Designing a minibinder against a Staphylococcus eL8-family protein

The target is a Staphylococcus protein containing a ribosomal protein eL8/eL30/eS12/Gadd45 domain: MTKEKIFNFLGLAMRARKVKAGESVLLTEIKKQNVKLVILASDASENSIKNIQNKCETYHVPFRIFGTRAELGQSLGKAKRVNVGVTDSGFAKKLKAMIDEYCKE

The starting design is an 87-residue minibinder: PSGEERRKEIEELRMLKNMSAALMEAPDDPKYNREKMVQGVMLYFDFSREDGERAVDAFLDAANKGESEEAIYEAFKKVALEALARQ

Structure prediction before any mutation:
Amino acid sequence: MTKEKIFNFLGLAMRARKVKAGESVLLTEIKKQNVKLVILASDASENSIKNIQNKCETYHVPFRIFGTRAELGQSLGKAKRVNVGVTDSGFAKKLKAMIDEYCKE
Amino acid sequence: PSGEERRKEIEELRMLKNMSAALMEAPDDPKYNREKMVQGVMLYFDFSREDGERAVDAFLDAANKGESEEAIYEAFKKVALEALARQ
Repeated sequence: MTKEKIFNFLGLAMRARKVKAGESVLLTEIKKQNVKLVILASDASENSIKNIQNKCETYHVPFRIFGTRAELGQSLGKAKRVNVGVTDSGFAKKLKAMIDEYCKE
Repeated sequence: PSGEERRKEIEELRMLKNMSAALMEAPDDPKYNREKMVQGVMLYFDFSREDGERAVDAFLDAANKGESEEAIYEAFKKVALEALARQ
């Protein structure tokens, strides 16, 4: 499993309109149960990670720390400062499995 | 069909619509993007390379003939459902 494969698949999910980005939008969509996986940038602040992580736990949304803000932004055609939520269960399930496999290598 | 079988069919149709929509948003030059389409279809549906290529080529063949979006979706769906039935 490579980072490039994961980012390419995340980009496909974005083209399917199944990705939300930005902390404010994400927290709102987590509460609504519209988010099936949260991907947190590895270079986000500890406070930001903890805040989003707590919301994910409260609303039973899986999350993973993967990629930098620059890498996530590039995969989505956006600038830095990207925490993302995947809103489709099919994309979310596969992305979670891909990230987990990458992290074991 | 059972309730579980109906839920599986509904989920498969939802996934087929999602992937077809993503493929329709492909860049202007499908030659540069065919491999990425095949990899995406393989990952999303757990398809073999052969089944991924067959499904993407059904999509591209219909698109290159200038068929409607509905006809392109139906061409993709037919091939993808055959592959899903073999799983």

The site combines two helical stretches of the target, one carrying K5, N8, F9, G11, L12, R15 and A16, the other S89, G90, F91, K94 and M98. Loops add R17, K18 and D88. The binder meets this surface mainly with its first two helices.

All structures and changes in binding here come from computation, not experiment. Each round is compared with the parent sequence, the best design up to that point. Residues belong to the binder unless marked as the target's.

Round 1. A22L/G40L sharply decreases predicted affinity. In the parent, A22 of helix 1 nestles against target L12, R15 and A16, while G40 of helix 2 grazes target F9 and L12. The variant cannot be placed reliably on the target. Either leucine may be too large for the space available, and the parent stays.

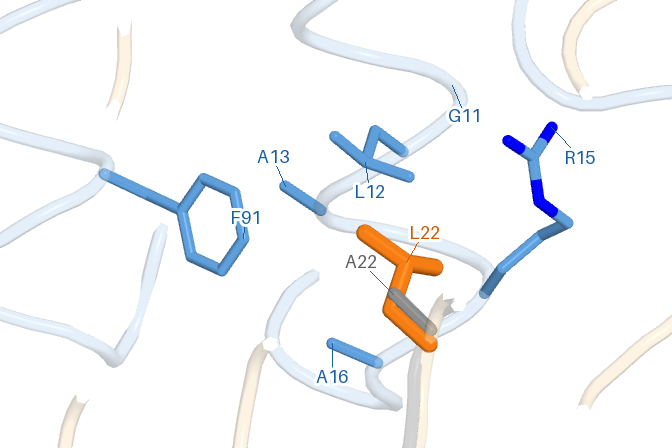
A22L overlaid on the parent's pose near target L12, R15 and A16, with the old side chain gray, the new one orange and target residues blue. Here and below, any dashes link polar atoms that lie close in one sampled model; the text goes by what most predictions agree on, which may be fewer bonds.

Round 2. E11D/R14K is expected to reduce affinity. R14, on helix 1, forms a salt bridge with target D88 and a hydrogen bond to target S89. Lysine keeps the charge but only brushes target D88, and the shorter D11 gives up a faint contact with target S89. Conservative replacements can still lose contacts, though which loss matters is unclear.

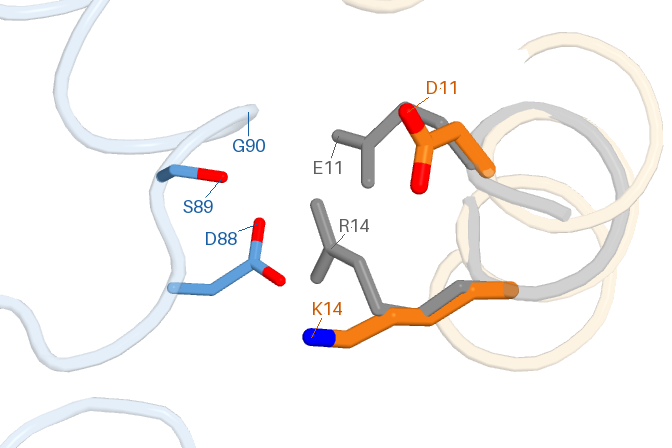
E11D and R14K beside target D88, S89 and G90.

Round 3. With E25D/G40F, the binder is much less likely to bind, by the model. E25 lies against target R15 in the parent, but the variant has no dependable pose. Crowding is a plausible cause, since an aromatic ring replaces a glycine that already touches the target.

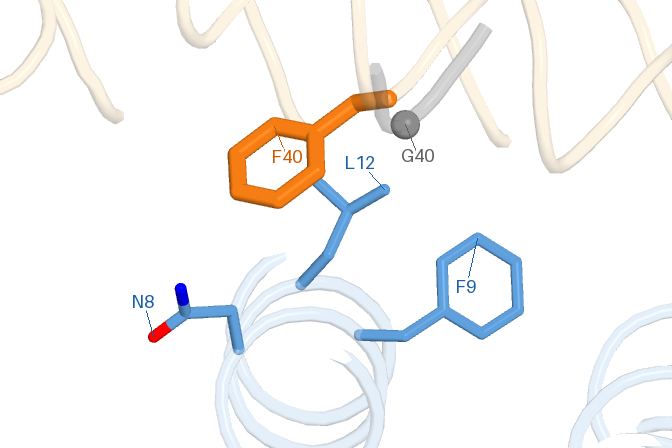
G40F near target N8, F9 and L12.

Round 4. Y32F/K36Q increases predicted affinity and becomes the parent sequence. Y32, in the loop after helix 1, has no stable target contact, whereas F32 packs against target L12 and R15. Without its hydroxyl, the ring may settle more easily on these side chains. Q36 in helix 2 touches target N8 as lightly as K36 does, but removes a positive charge near a basic surface. Either replacement could contribute.

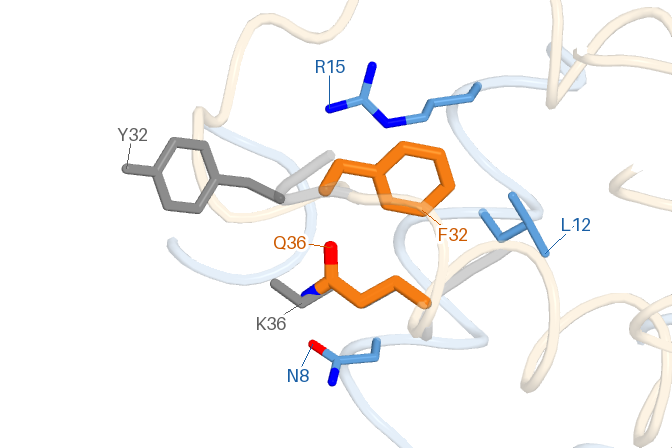
Y32F and K36Q with target N8, L12 and R15.

Round 5. R14W/N18K/L43I is computed to be strongly unfavorable. W14 loses the arginine's bonds to the target. On helix 1, N18 hydrogen-bonds to target D88; lysine forms a salt bridge there instead, but also presses against the like-charged target K18. On helix 2, I43 keeps the leucine's contacts with target F9 and M98 but not K94. The new salt bridge apparently does not repay these costs.

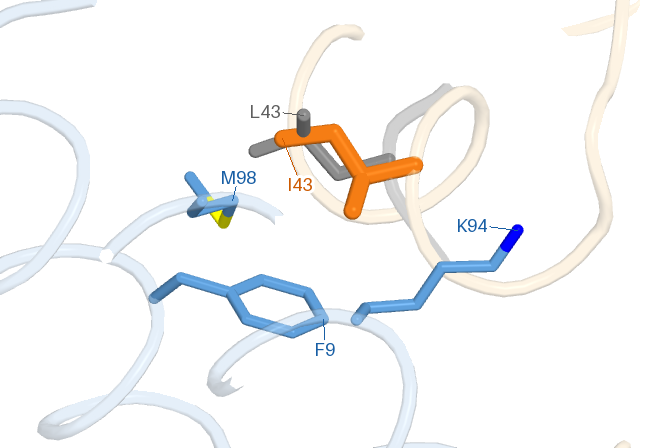
L43I facing target F9, K94 and M98.

Round 6. Predicted binding is greatly reduced by M19V/Y44F. M19 of helix 1 packs on target L12 and F91, while the shorter valine scarcely reaches F91. F44 of helix 2 still lies on target F9, G90 and F91, but lacks the hydroxyl for tyrosine's hydrogen bond to target D88. Fresh contacts, including F44 with target K94 and M15 with target G90 and F91, do not appear to compensate.

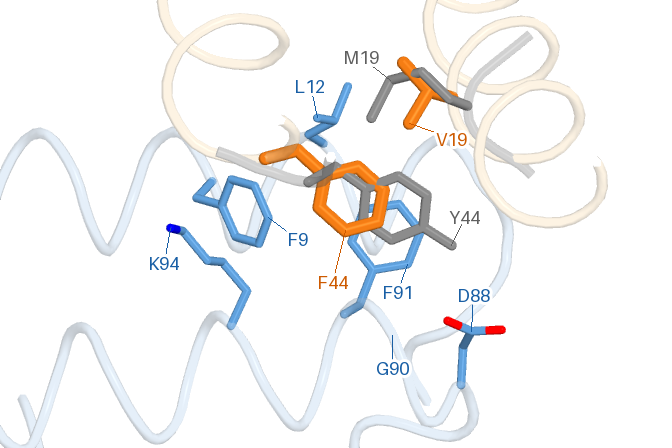
M19V and Y44F among target F9, L12, D88, G90, F91 and K94.

Round 7. R14M/E25Q decreases predicted affinity. M14 makes no lasting contact with the target. Q25 still rests on target R15 and adds a hydrogen bond involving the backbone, but forfeits the salt bridge that E25 makes with target R17 in this parent. Both replacements remove a charge pairing, so their effects cannot be separated.

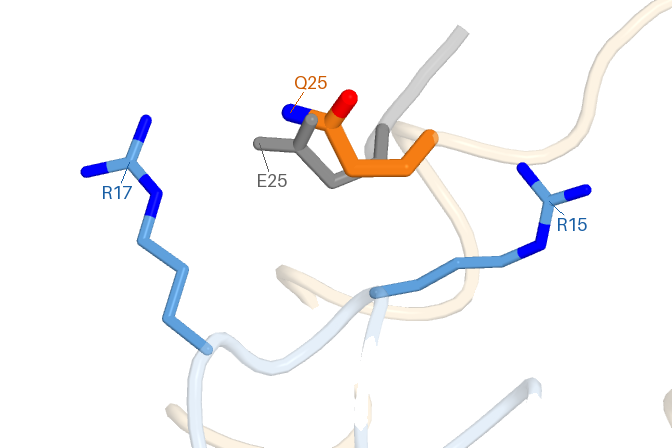
E25Q next to target R15 and R17.

Round 8. P27D/G40E is expected to reduce affinity substantially. Position 27, at the end of helix 1, stays clear of the target. E40 presses on target F9 and L12, while A22 loses target R15 and L43 loses target K94 and M98. This suggests that the glutamate props the interface open, besides placing a charge against hydrophobic residues.

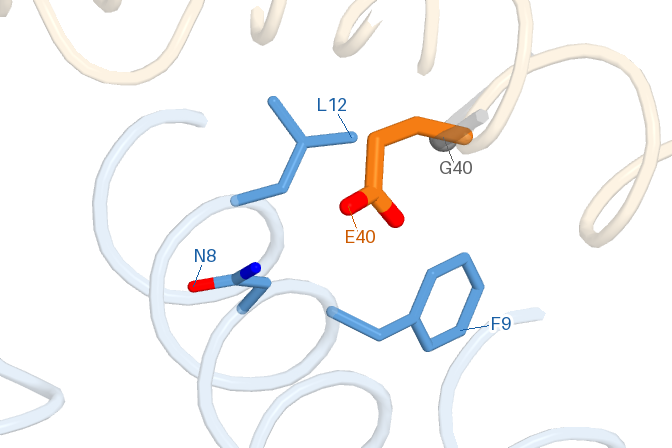
G40E against target N8, F9 and L12.

Round 9. A21M/Q39E is computed to be favorable, and both replacements are carried forward. A21 of helix 1 only skims target R15, whereas methionine extends to target A16 and R17. On helix 2, Q39 has no regular partner, but E39 forms a salt bridge with target K5. The added packing and the complementary charge could each help.

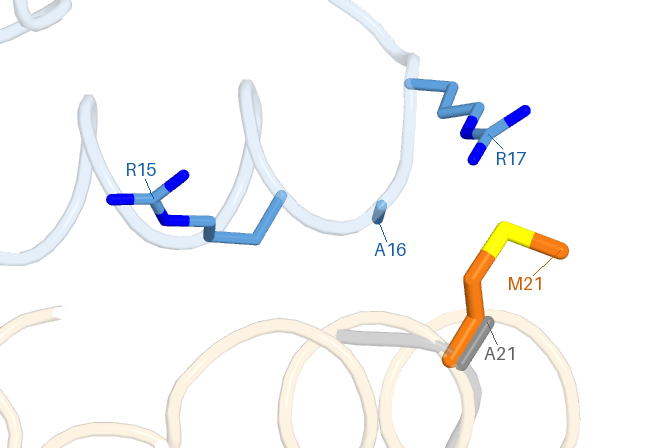
A21M alongside target R15, A16 and R17.

Round 10. Q36K/A80V causes a large drop in predicted affinity. K36 packs on target N8, which the glutamine only grazes, and position 80 in helix 4 remains off the interface. These contacts do not explain the drop, although restoring a positive charge near the basic target surface may be costly.

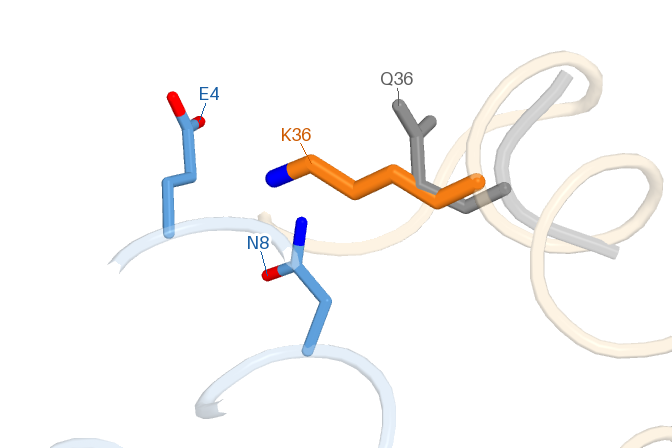
Q36K near target E4 and N8.

Round 11. R6L/P27V/A80V is expected to enhance affinity and gives the new parent sequence. None of these positions contacts the target steadily, before or after, yet Q36 now packs on target N8 and hydrogen-bonds to it. The effect is presumably indirect, perhaps through the binder's fold. Because A80V is accepted here, Q36K becomes the likelier cause of the drop in round 10.

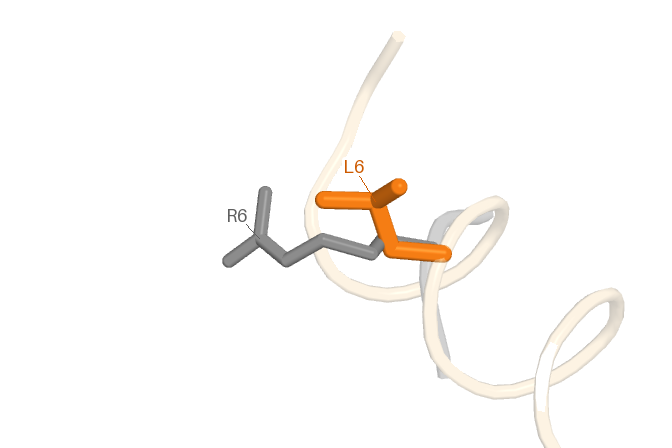
R6L, with no target residue close enough to be drawn.

Round 12. R14A/A22L leaves the binder far less likely to bind, by the model. No trustworthy pose emerges. Alanine cannot make the bonds of R14, and leucine again adds bulk where A22 fits against target L12, R15 and A16. The shared replacement with round 1 points toward crowding at position 22.

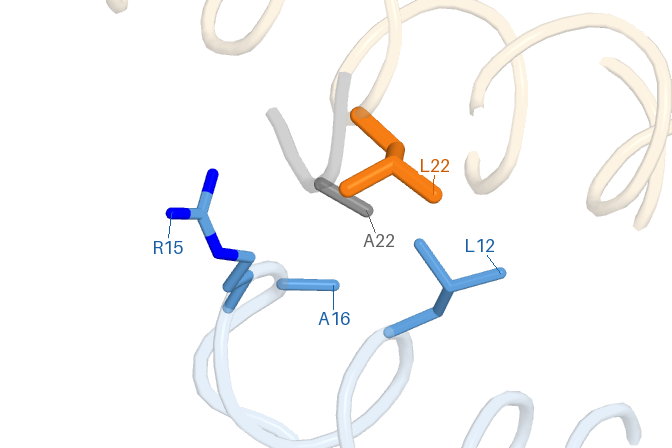
A22L facing target L12, R15 and A16.

Round 13. Predicted affinity falls steeply with R14F/A22V, and again the pose is unresolved. Phenylalanine cannot supply arginine's polar bonds. Even valine may be too wide at position 22, since it branches right beside the backbone, but it is not tested alone.

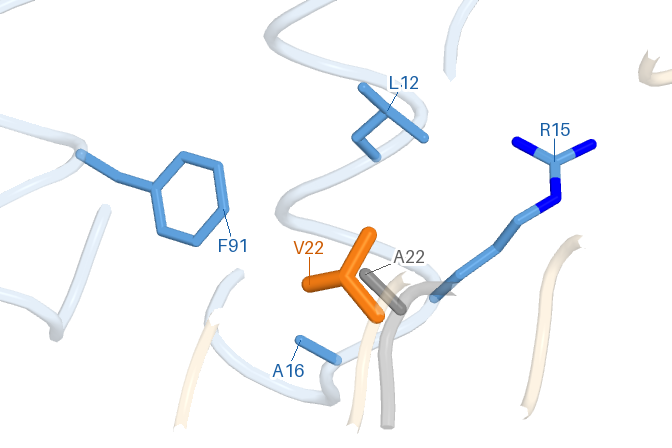
A22V near target L12, R15, A16 and F91.

Round 14. N18Y/D46Q is computed to be highly unfavorable. Y18 lies against target K18 and D88 without the asparagine's hydrogen bond. In the loop after helix 2, D46 pairs with target K94, which neutral Q46 hardly touches. M21 also loses target R17. Added bulk seems a poor substitute for these polar pairings.

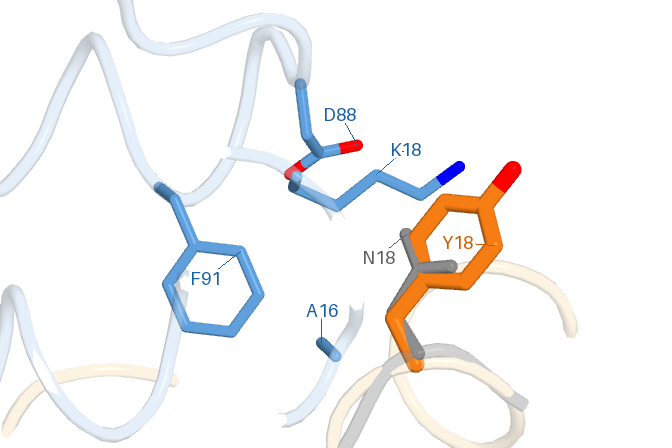
N18Y among target A16, K18, D88 and F91.

Round 15. For M19Y/E25Q, predicted binding is reduced. M19 packs on target F91 in this parent, while tyrosine contacts target L12 instead. Q25 stays on target R15, but M21 slips off target R17. The rigid ring may fit less well than flexible methionine, although E25Q also features in the decline of round 7.

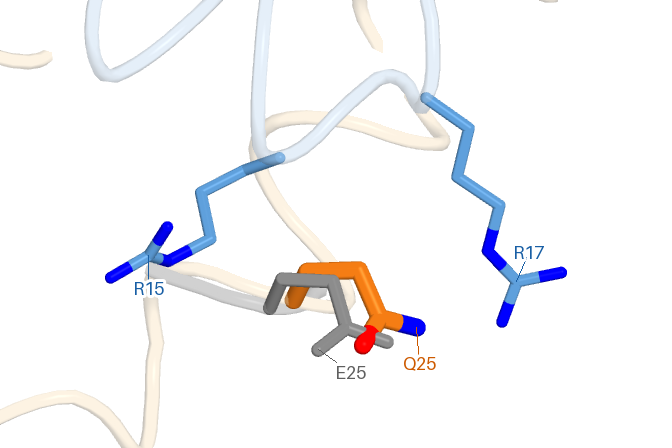
E25Q beside target R15 and R17.

Round 16. E11R/Q36Y decreases predicted affinity. Y36 packs on target N8 but loses the glutamine's hydrogen bond. R11 has no steady target contact, and R14, one helical turn away, lets go of target D88 and S89. Repulsion between the neighboring arginines might contribute.

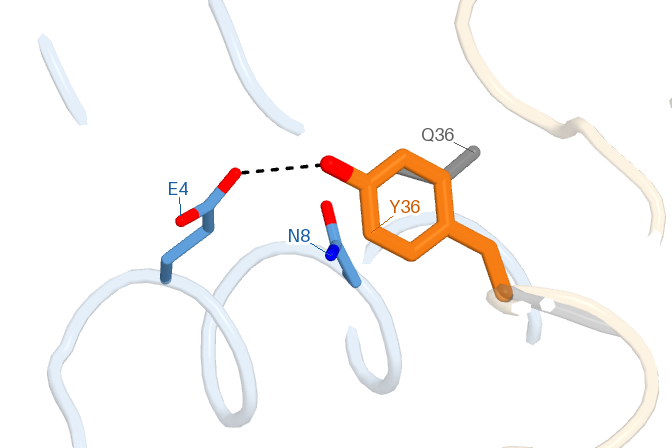
Q36Y with target E4 and N8.

Round 17. M19L/F32E/Y44F is expected to reduce affinity severely. With no reliable pose, only the parent's contacts offer clues. Glutamate replaces the ring covering target G11, L12 and R15, F44 cannot hydrogen-bond to target D88, and leucine reshapes the contact with target F91. Any of these could be responsible.

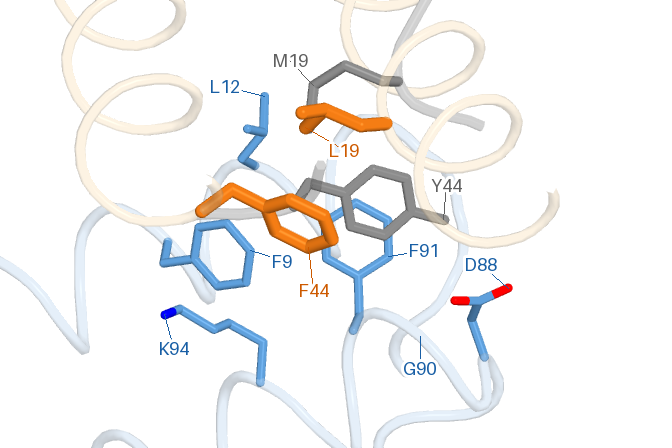
M19L and Y44F near target F9, L12, D88, G90, F91 and K94.

Round 18. The model finds G40A/L43V less likely to bind. A40 packs on target F9, and V43 retains target F9 and M98 while adding K94. N18 and Q36 gain contacts too, but A22 loses target R15 and A16, and M21 loses target R17. Even a methyl group at position 40 may shift helix 1 on the target, though the smaller V43 could also contribute.

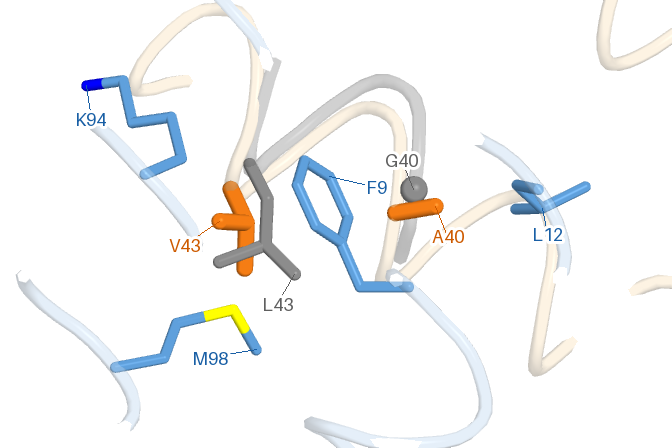
G40A and L43V facing target F9, L12, K94 and M98.

Round 19. R14D/E25D leaves predicted binding essentially unchanged, so the parent is retained. D14 puts a negative charge near target D88, and F32 loses target G11 and R15, but D25 gains a salt bridge with target R15. That gain may offset the losses, or R14 may matter less than its bonds suggest. Earlier declines therefore cannot be assigned to losing R14 alone, and G40F looks the likelier problem in round 3.

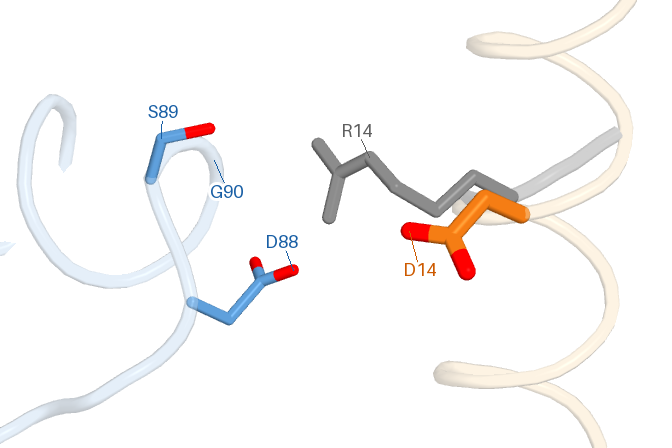
R14D near target D88, S89 and G90.

The best design is the parent from round 11, which carries R6L/A21M/P27V/Y32F/K36Q/Q39E/A80V. Its interface is modelled with confidence, and its predicted affinity is far higher than that of the starting design.

The final sequence is: PSGEELRKEIEELRMLKNMSMALMEAVDDPKFNREQMVEGVMLYFDFSREDGERAVDAFLDAANKGESEEAIYEAFKKVVLEALARQ

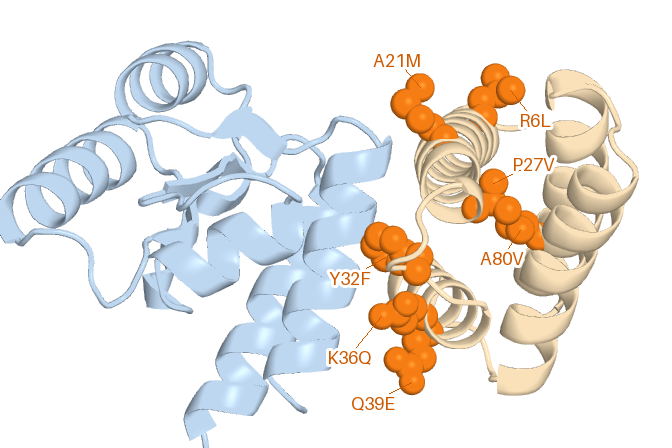
The final complex, with the target pale blue, the binder pale orange and side chains that differ from the start as orange spheres.

The predictions favor a close hydrophobic fit around target F9, L12, A16 and F91. M19, M21, F32, L43 and Y44 supply the larger packing side chains, while alanine at 22 and glycine at 40 appear to let the helices approach closely. Every variant that enlarges either small residue has lower predicted affinity, though always alongside other replacements.

Around this core, the predictions favor matched polar groups: N18 and the Y44 hydroxyl for target D88, a neutral Q36 for target N8, and acidic D46 for target K94. Target R15 suits nearby acids, with E25 lying against it and D29 forming a salt bridge in the final model. The case is weaker for R14, which can be exchanged together with E25, and for E39, whose salt bridge to target K5 is absent from the final interface. The changes to avoid, by these predictions, are added bulk at 22 or 40, lysine at 18 or 36, and the loss of the ring at 32 or the hydroxyl at 44.